# A nanobody against a bacterial (Fe-S)-binding protein

The nanobody covered one face of a helix on a bacterial (Fe-S)-binding protein, together with the loop after it and the neighbouring strands. This surface mixed exposed charges with nonpolar patches. Every structure and effect on binding described here was computed, and none was measured.

Target sequence: MFTKRVVMRYPTKLVDKPIVSKLVKDYNLDFNILKASVTPNEEGLLVLELIGDRKNYTKAMEYLKSLHVTIQPFKHDITRNEKRCTHCGACITACPSEALVVDTKTKKILFNEKKCIACELCIPICPVRAMEMHY

Starting nanobody: QVQLQESGGGLEQPGGSLRLSCATSGVTGRISLYGWYRQAPGKQRELVATFNSDAITRYADFVEGRFTISRDNAKNTVYLQMNGLRPEDTAVYYCHALIDDEDVMDLYDYWGQGTQVTVSS

Folding the sequences together gives this model.
């Protein structure tokens, strides 16, 4: 069973179109929604996990690209803007996977991206907005 | 290393014609989709036409039947025949290829450097 996570960005003219239903109906792909965001003045954002046959996935990607849907591989990169980070430690209590811990020698906050599960809980906690989500 | 090279741009009169070419080299996977995009100064890049692996074509609404995308499989080259040119067609035209890399089981986008099309007003 082929499984792939993708970031889809829709032109505003496609936001009200049944794109996801076509992936199921015409390409026999199951999906899980990992994130969806629609704003009145911006393109739509949809992060999906697609499940099915790889040939059908490839054809679905051709279809979406032919409609000017932007497809990017899902890479859930929570990153830290090191210039902004003050090492205050507020984010440690928000991190459920212990990706953010204190280095007892330097008193600096270490961010282990390998442990990060991209839950985004640390983003609103950071008083200087040093934690960012990048797709 | 995959490279796309556009050619055929230039200056033309309203109602005139141009044929754009895009040669693809360095491909080790399958070309799943070719596309032509354009970008006018101060505007976002927009899709013009696509040609998929089943030879199905799609066109943006603004094309209005004036452009034709085609492919020469032997030369790994995609073409855009542009007829009935209008001043609003003035833009840099970019070739796009979506390439299926079966080794990593993923699809990759490749872009050319662009070719200028100018239609006098």
């Amino acid at each position: 069973m082929f499984t792939k996570r993708v970031v889809m960005r829709y032109p505003t003219k496609l936001v009200d179109k049944p794109i996801v239903s076509k992936l199921v109906k015409d390409y026999n792909l199951d999906f899980n929604i990992l994130k969806a965001s629609v704003t009145p003045n911006e393109e739509g954002l949809l992060v999906l996990e697609l499940i099915g046959d790889r040939k059908n996935y490839t054809k679905a990607m051709e279809y979406l690209k032919s409609l000017h849907v932007t497809i990017q591989p899902f890479k859930h990169d929570i990153t830290r803007n090191e210039k902004r980070c003050t090492h205050c430690g507020a984010c440690i209590t928000a991190c459920p996977s212990e990706a953010l811990v204190v280095d007892t020698k330097t008193k600096k906050i270490l961010f282990n991206e390998k442990k990060c599960i991209a839950c985004e809980l640390c983003i609103p906690i950071c008083p200087v907005r040093a934690m960012e989500m990048h797709y | 290393q995959v490279q796309l090279q556009e050619s055929g741009g230039g200056l033309e009169q309203p109602g005139g014609s141009l044929r754009l070419s895009c040669a693809t080299s360095g491909v080790t996977g399958r070309i799943s989709l070719y596309g032509w995009y354009r970008q006018a100064p101060g505007k976002q890049r927009e899709l013009v036409a696509t040609f998929n692996s089943d030879a199905i074509t799609r066109y943006a609404d603004f094309v209005e039947g004036r452009f034709t995308i085609s492919r020469d499989n032997a030369k790994n080259t995609v073409y855009l025949q542009m007829n009935g040119l209008r001043p609003e067609d003035t833009a840099v035209y970019y070739c796009h290829a979506l390439i299926d890399d079966e080794d990593v089981m993923d699809l990759y986008d490749y872009w050319g450097q662009g070719t200028q099309v100018t239609v006098s007003s």

Numbering runs sequentially along each chain, without an antibody scheme. Each variant was made from the running best, initially the starting nanobody.

## 1. D106L

Binder D106, in CDR3, lay against target K4 and formed a salt bridge with it. Leucine brought a large predicted loss, and the nanobody could no longer be placed reliably. The charge pair probably helped anchor the loop.

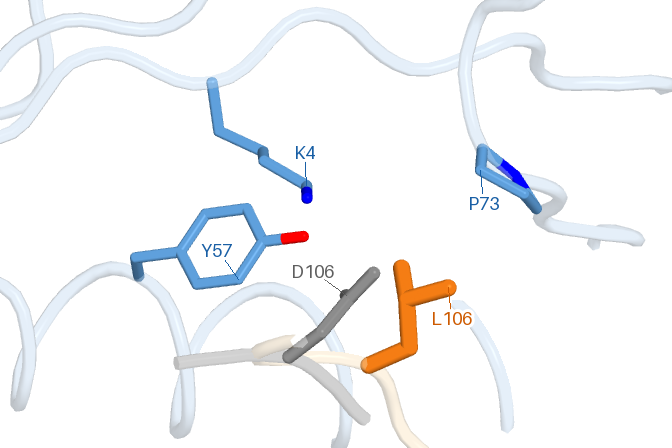
D106L near target K4, Y57 and P73, with the old side chain gray, the new one orange and target residues blue. These views use one predicted model apiece and draw its polar contacts as dashes; the text follows the consensus of the predictions, so the two can differ.

## 2. L98I/D100E

In CDR3, binder L98 rested on target K65, while binder D100 paired with target R54. Predicted affinity fell sharply. No dependable pose emerged to show whether the β-branched isoleucine or the longer acid was responsible.

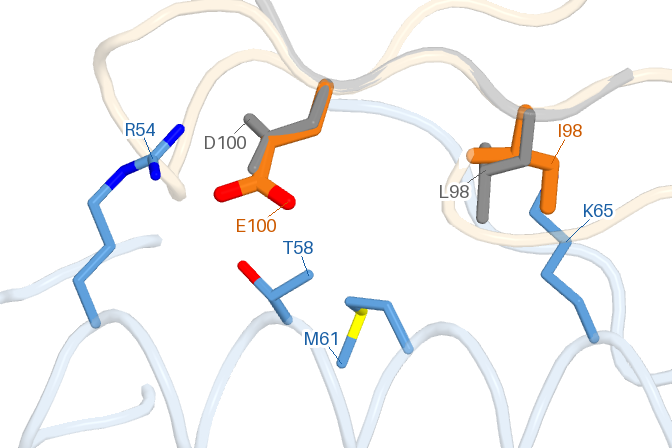
L98I/D100E laid onto the earlier pose, beside target R54, T58, M61 and K65.

## 3. N52D/L98F/L107F

Binder N52, in CDR2, grazed target E62. In CDR3, L98 touched target K65, and L107 touched target T58 and M61. Predicted affinity increased, making this the running best.

Both rings kept the leucines' partners, with F98 adding target M61 and I71, and F107 adding target Y57. Binder L33 and S53 also gained contacts along the helix, although D100 lost its salt bridge. Broader nonpolar packing plausibly outweighed placing binder D52 beside the like-charged target E62, but no mutation was tested alone.

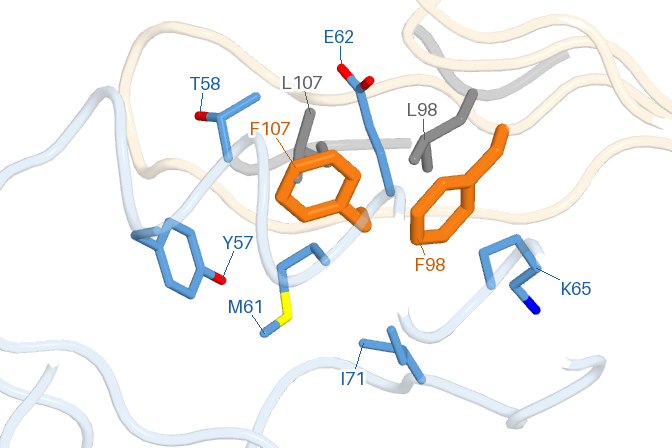
L98F/L107F among target Y57, T58, M61, E62, K65 and I71.

## 4. D54E/R58W/F107L

In CDR2, binder D54 formed a salt bridge with target K59, and R58 hydrogen-bonded to target S66. Binder F107 covered target Y57, T58 and M61. The combination was predicted to impair binding severely and left the pose uncertain. Disturbed polar contacts and the missing ring could both have contributed.

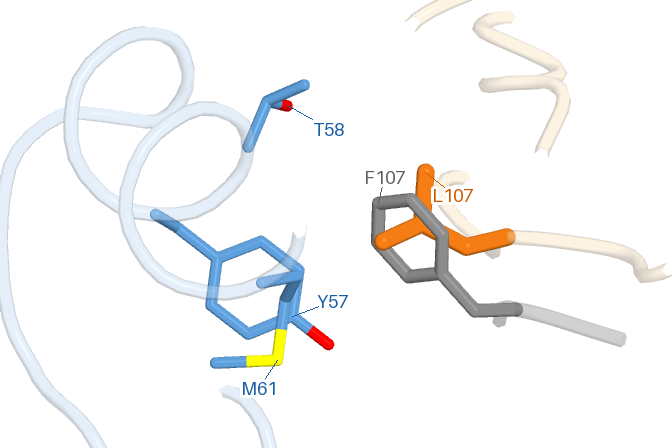
F107L beside target Y57, T58 and M61.

## 5. S53P/R58V/F107W

Binder S53, in CDR2, hydrogen-bonded to target E62 through both backbone and side chain, while binder R58 and F107 held the helix as before. A large predicted loss followed, with no trustworthy pose. Proline lacks serine's amide hydrogen and hydroxyl, a possible cause that could not be separated from the other mutations.

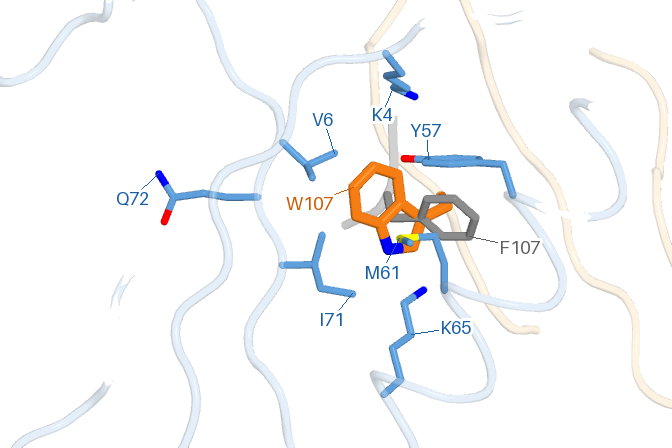
F107W with target K4, Y57, M61, K65 and I71.

## 6. R58Q/F98Y/D100T

Binder R58 bonded to target S66, F98 lay on target M61, K65 and I71, and D100 just brushed target T58. Predicted affinity was lower. Q58 scarcely reached target S66, Y98 lost target I71, and T100 had no stable partner. The shorter glutamine or the ring's added hydroxyl may have fitted less well.

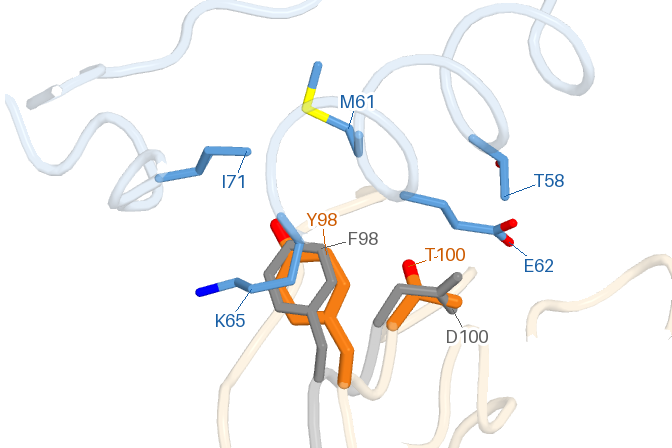
F98Y/D100T near target T58, M61, K65 and I71.

## 7. S32P

Binder S32, in CDR1, leaned on target E62 and hydrogen-bonded to it. Proline gave a predicted gain and was carried forward. It made no lasting contact itself, but binder L47 and R58 now packed against target S66 as binder L33 left it. Proline may have favored a useful loop shape, since its own contacts did not explain the gain.

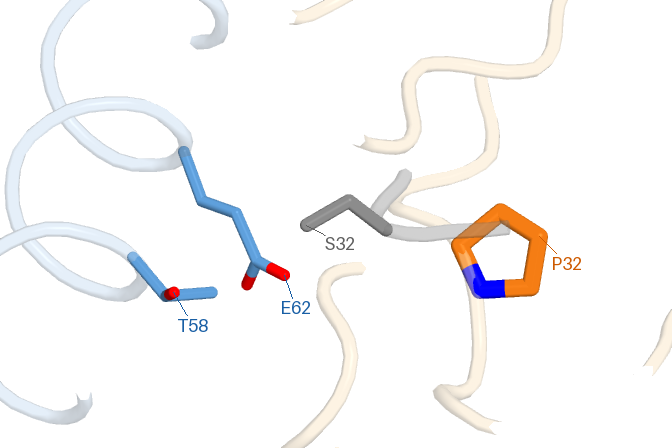
S32P beside target T58 and E62.

## 8. D54W/M105Y

Binder D54 paired with target K59. M105, in CDR3, nestled among target F2, R54 and Y57, its backbone bonding to that tyrosine. Predicted affinity decreased greatly, and the placement became unreliable. Losing the acid or crowding the methionine's site could each account for this.

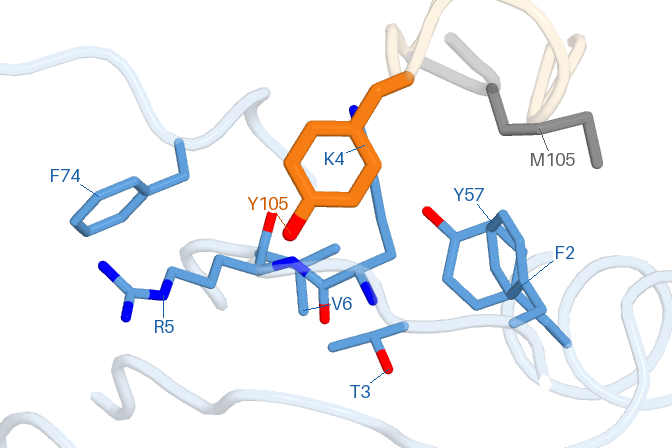
M105Y laid onto the earlier pose, near target F2, K4, Y57 and F74.

## 9. D54S/F107W

This variant changed the same acid facing target K59, along with the ring on target Y57, T58 and M61. The predicted loss was large. Binder S54 hardly reached the lysine, whereas W107 kept the ring's partners and added target E62. That suggested the missing salt bridge mattered, without clearing the bulkier tryptophan.

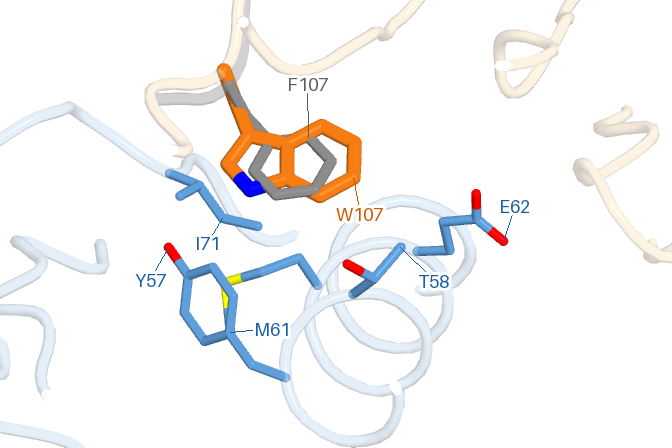
F107W among target Y57, T58, M61, E62 and I71.

## 10. D54R

Here binder D54, the partner of target K59, was mutated alone. Predicted affinity was far lower, with no reliable pose. Arginine presumably turned attraction into repulsion. Glutamate had also appeared in a losing combination, so length might matter as well as charge.

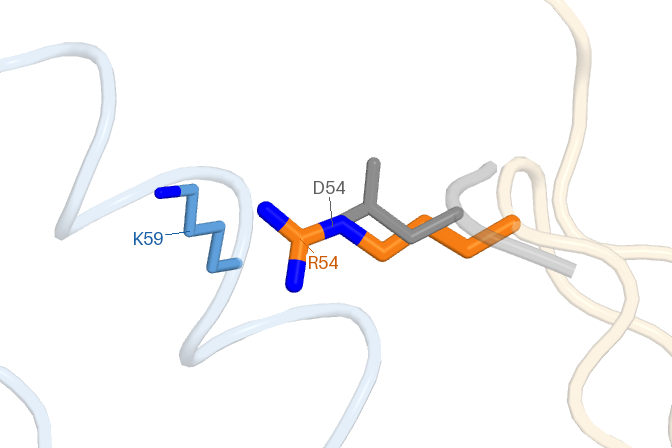
D54R beside target K59.

## 11. Y108K

Binder Y108, in CDR3, only skimmed target P73 and K75. Lysine was predicted to impair binding greatly. It found no steady partner, and binder E102, V104 and M105 lost their existing backbone bonds to the target as other contacts formed. A positive charge near target K75, or removal of the ring, may have rearranged the loop.

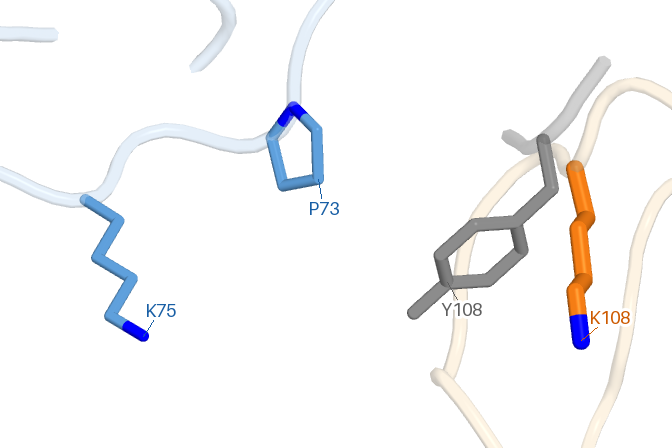
Y108K near target P73 and K75.

## 12. L33F/R58L

Binder L33, in CDR1, rested against target E62, while R58 packed against and bonded to target S66. Predicted affinity dropped steeply, leaving no credible pose. The ring may have crowded the helix, and leucine's side chain could not supply arginine's hydrogen bond.

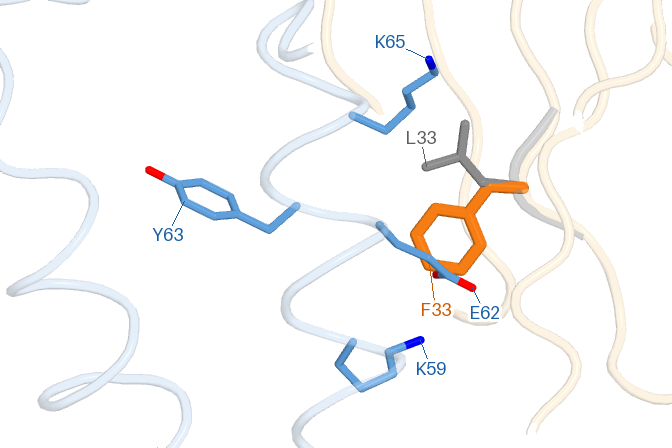
L33F laid onto the earlier pose, beside target K59, E62, Y63 and K65.

## 13. D100L/V104T

In CDR3, binder D100 by now had no steady partner, and V104 bonded through its backbone to target K4. The pair was predicted to improve binding and became the running best.

L100 settled against target T58, and T104 kept the backbone bond. Binder L33, F98 and M105 gained packing, while E102 lost its bond to target R54. Trading an idle charge for a nonpolar contact probably helped, though threonine's share remained unknown.

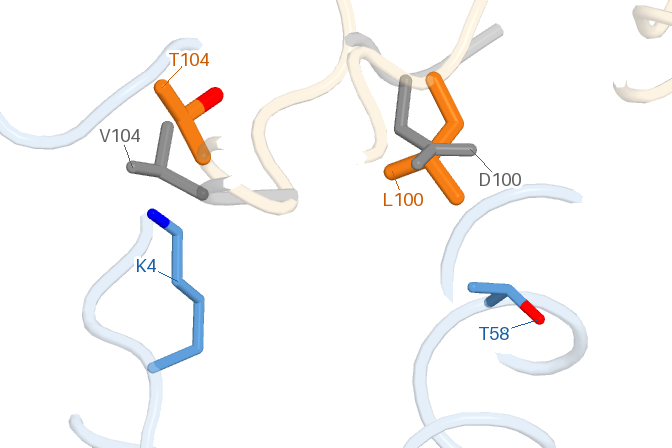
D100L/V104T with target K4 and T58.

## 14. T50R/S53N/Y108K

Binder T50, in CDR2, sat on target S66, S53 bonded to target E62, and Y108 now lay on target P73. The result was a large predicted loss. R50 and N53 made only glancing contact with target K65 and E62 respectively, although K108 still touched target P73. The larger CDR2 residues perhaps fitted poorly, but Y108K had already been costly alone.

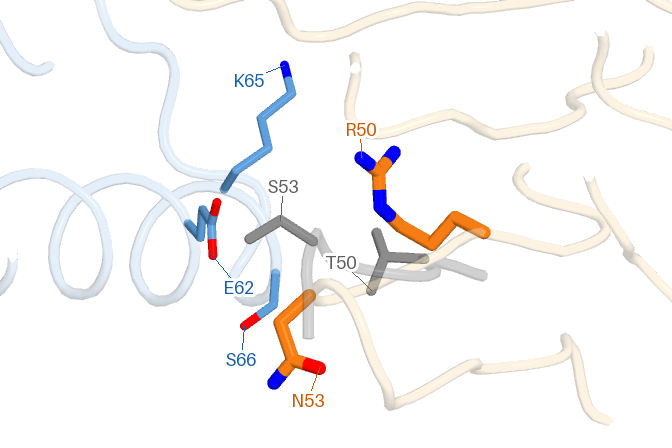
T50R/S53N near target E62, K65 and S66.

## 15. T104P

Binder T104 held target K4 through a backbone hydrogen bond. With proline, predicted affinity decreased sharply. That bond vanished, as did M105's bond to target Y57 and D106's salt bridge to target K4. Valine and threonine had both supported the backbone contact, so proline's constrained backbone was the likely problem.

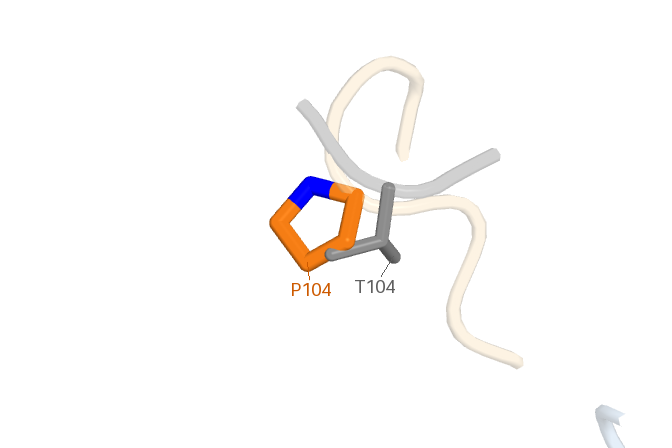
T104P, with no target residue close enough to be drawn.

## 16. D109K

Binder D109, late in CDR3, formed a salt bridge with target K65. Reversing its charge lowered predicted affinity. K109 bonded to the backbone of target I71, and binder Y37 and H96 bonded to target K65. These apparently did not compensate for the lost charge pair and reduced packing by binder F98 and Y108.

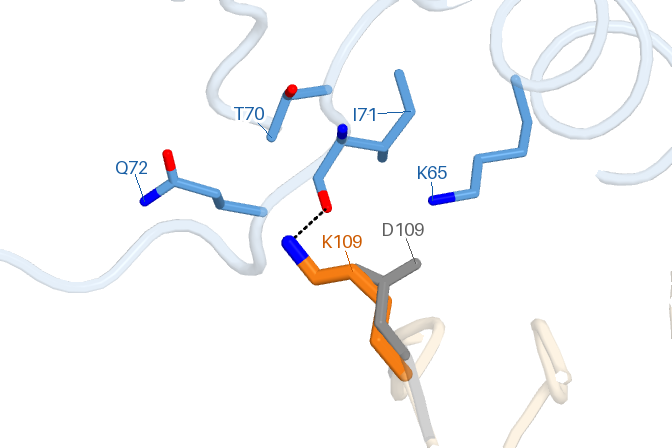
D109K beside target K65, T70, I71 and Q72.

## 17. R30A

Binder R30, in CDR1, formed a salt bridge with target E62. Predicted affinity was essentially unchanged, and the running best kept its arginine. Alanine made no steady contact, suggesting that this bridge contributed little.

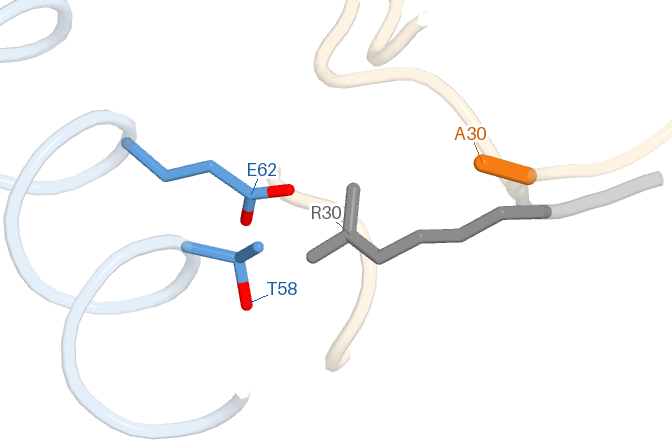
R30A near target T58 and E62.

## What this target wants from a binder

The overall best carried S32P/N52D/L98F/D100L/V104T/L107F, with a confidently modelled interface and far higher predicted affinity than the start.

Final nanobody: QVQLQESGGGLEQPGGSLRLSCATSGVTGRIPLYGWYRQAPGKQRELVATFDSDAITRYADFVEGRFTISRDNAKNTVYLQMNGLRPEDTAVYYCHAFILDEDTMDFYDYWGQGTQVTVSS

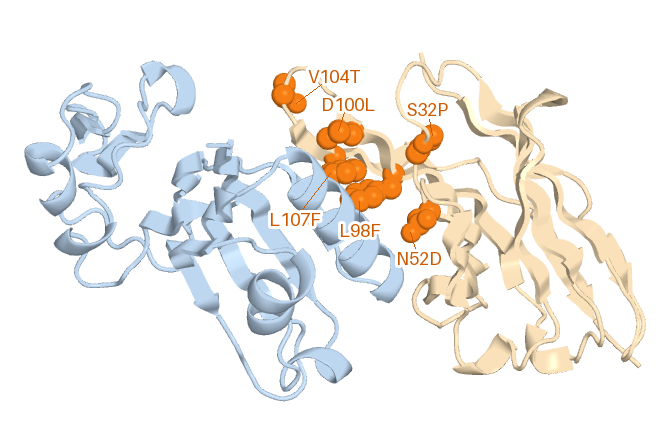
The final complex, with the target pale blue, the binder pale orange and side chains that differ from the start as orange spheres.

The predictions favored a nonpolar CDR3 surface: phenylalanines at binder positions 98 and 107 and leucine at 100, together covering target Y57, T58, M61 and I71, with binder M105 reaching target F2. Support for these residues came from combined mutations. Proline at binder position 32 was the only gain isolated.

Around that core, they favored acids at binder 106 and 109, facing target K4 and K65. They also favored keeping binder D54, although its bridge to target K59 was not among the final contacts. Small polar residues at binder 50 and 53, leucine at 33, arginine at 58 and tyrosine at 108 completed the preferred surface.

The predictions argued against positive charge at binder 54, 108 or 109, leucine at 106 and proline at 104. Tryptophan at 107 appeared only in losing combinations. Contacts alone were an imperfect guide, since binder R30's salt bridge was dispensable while replacing the lightly touching Y108 caused a large predicted loss.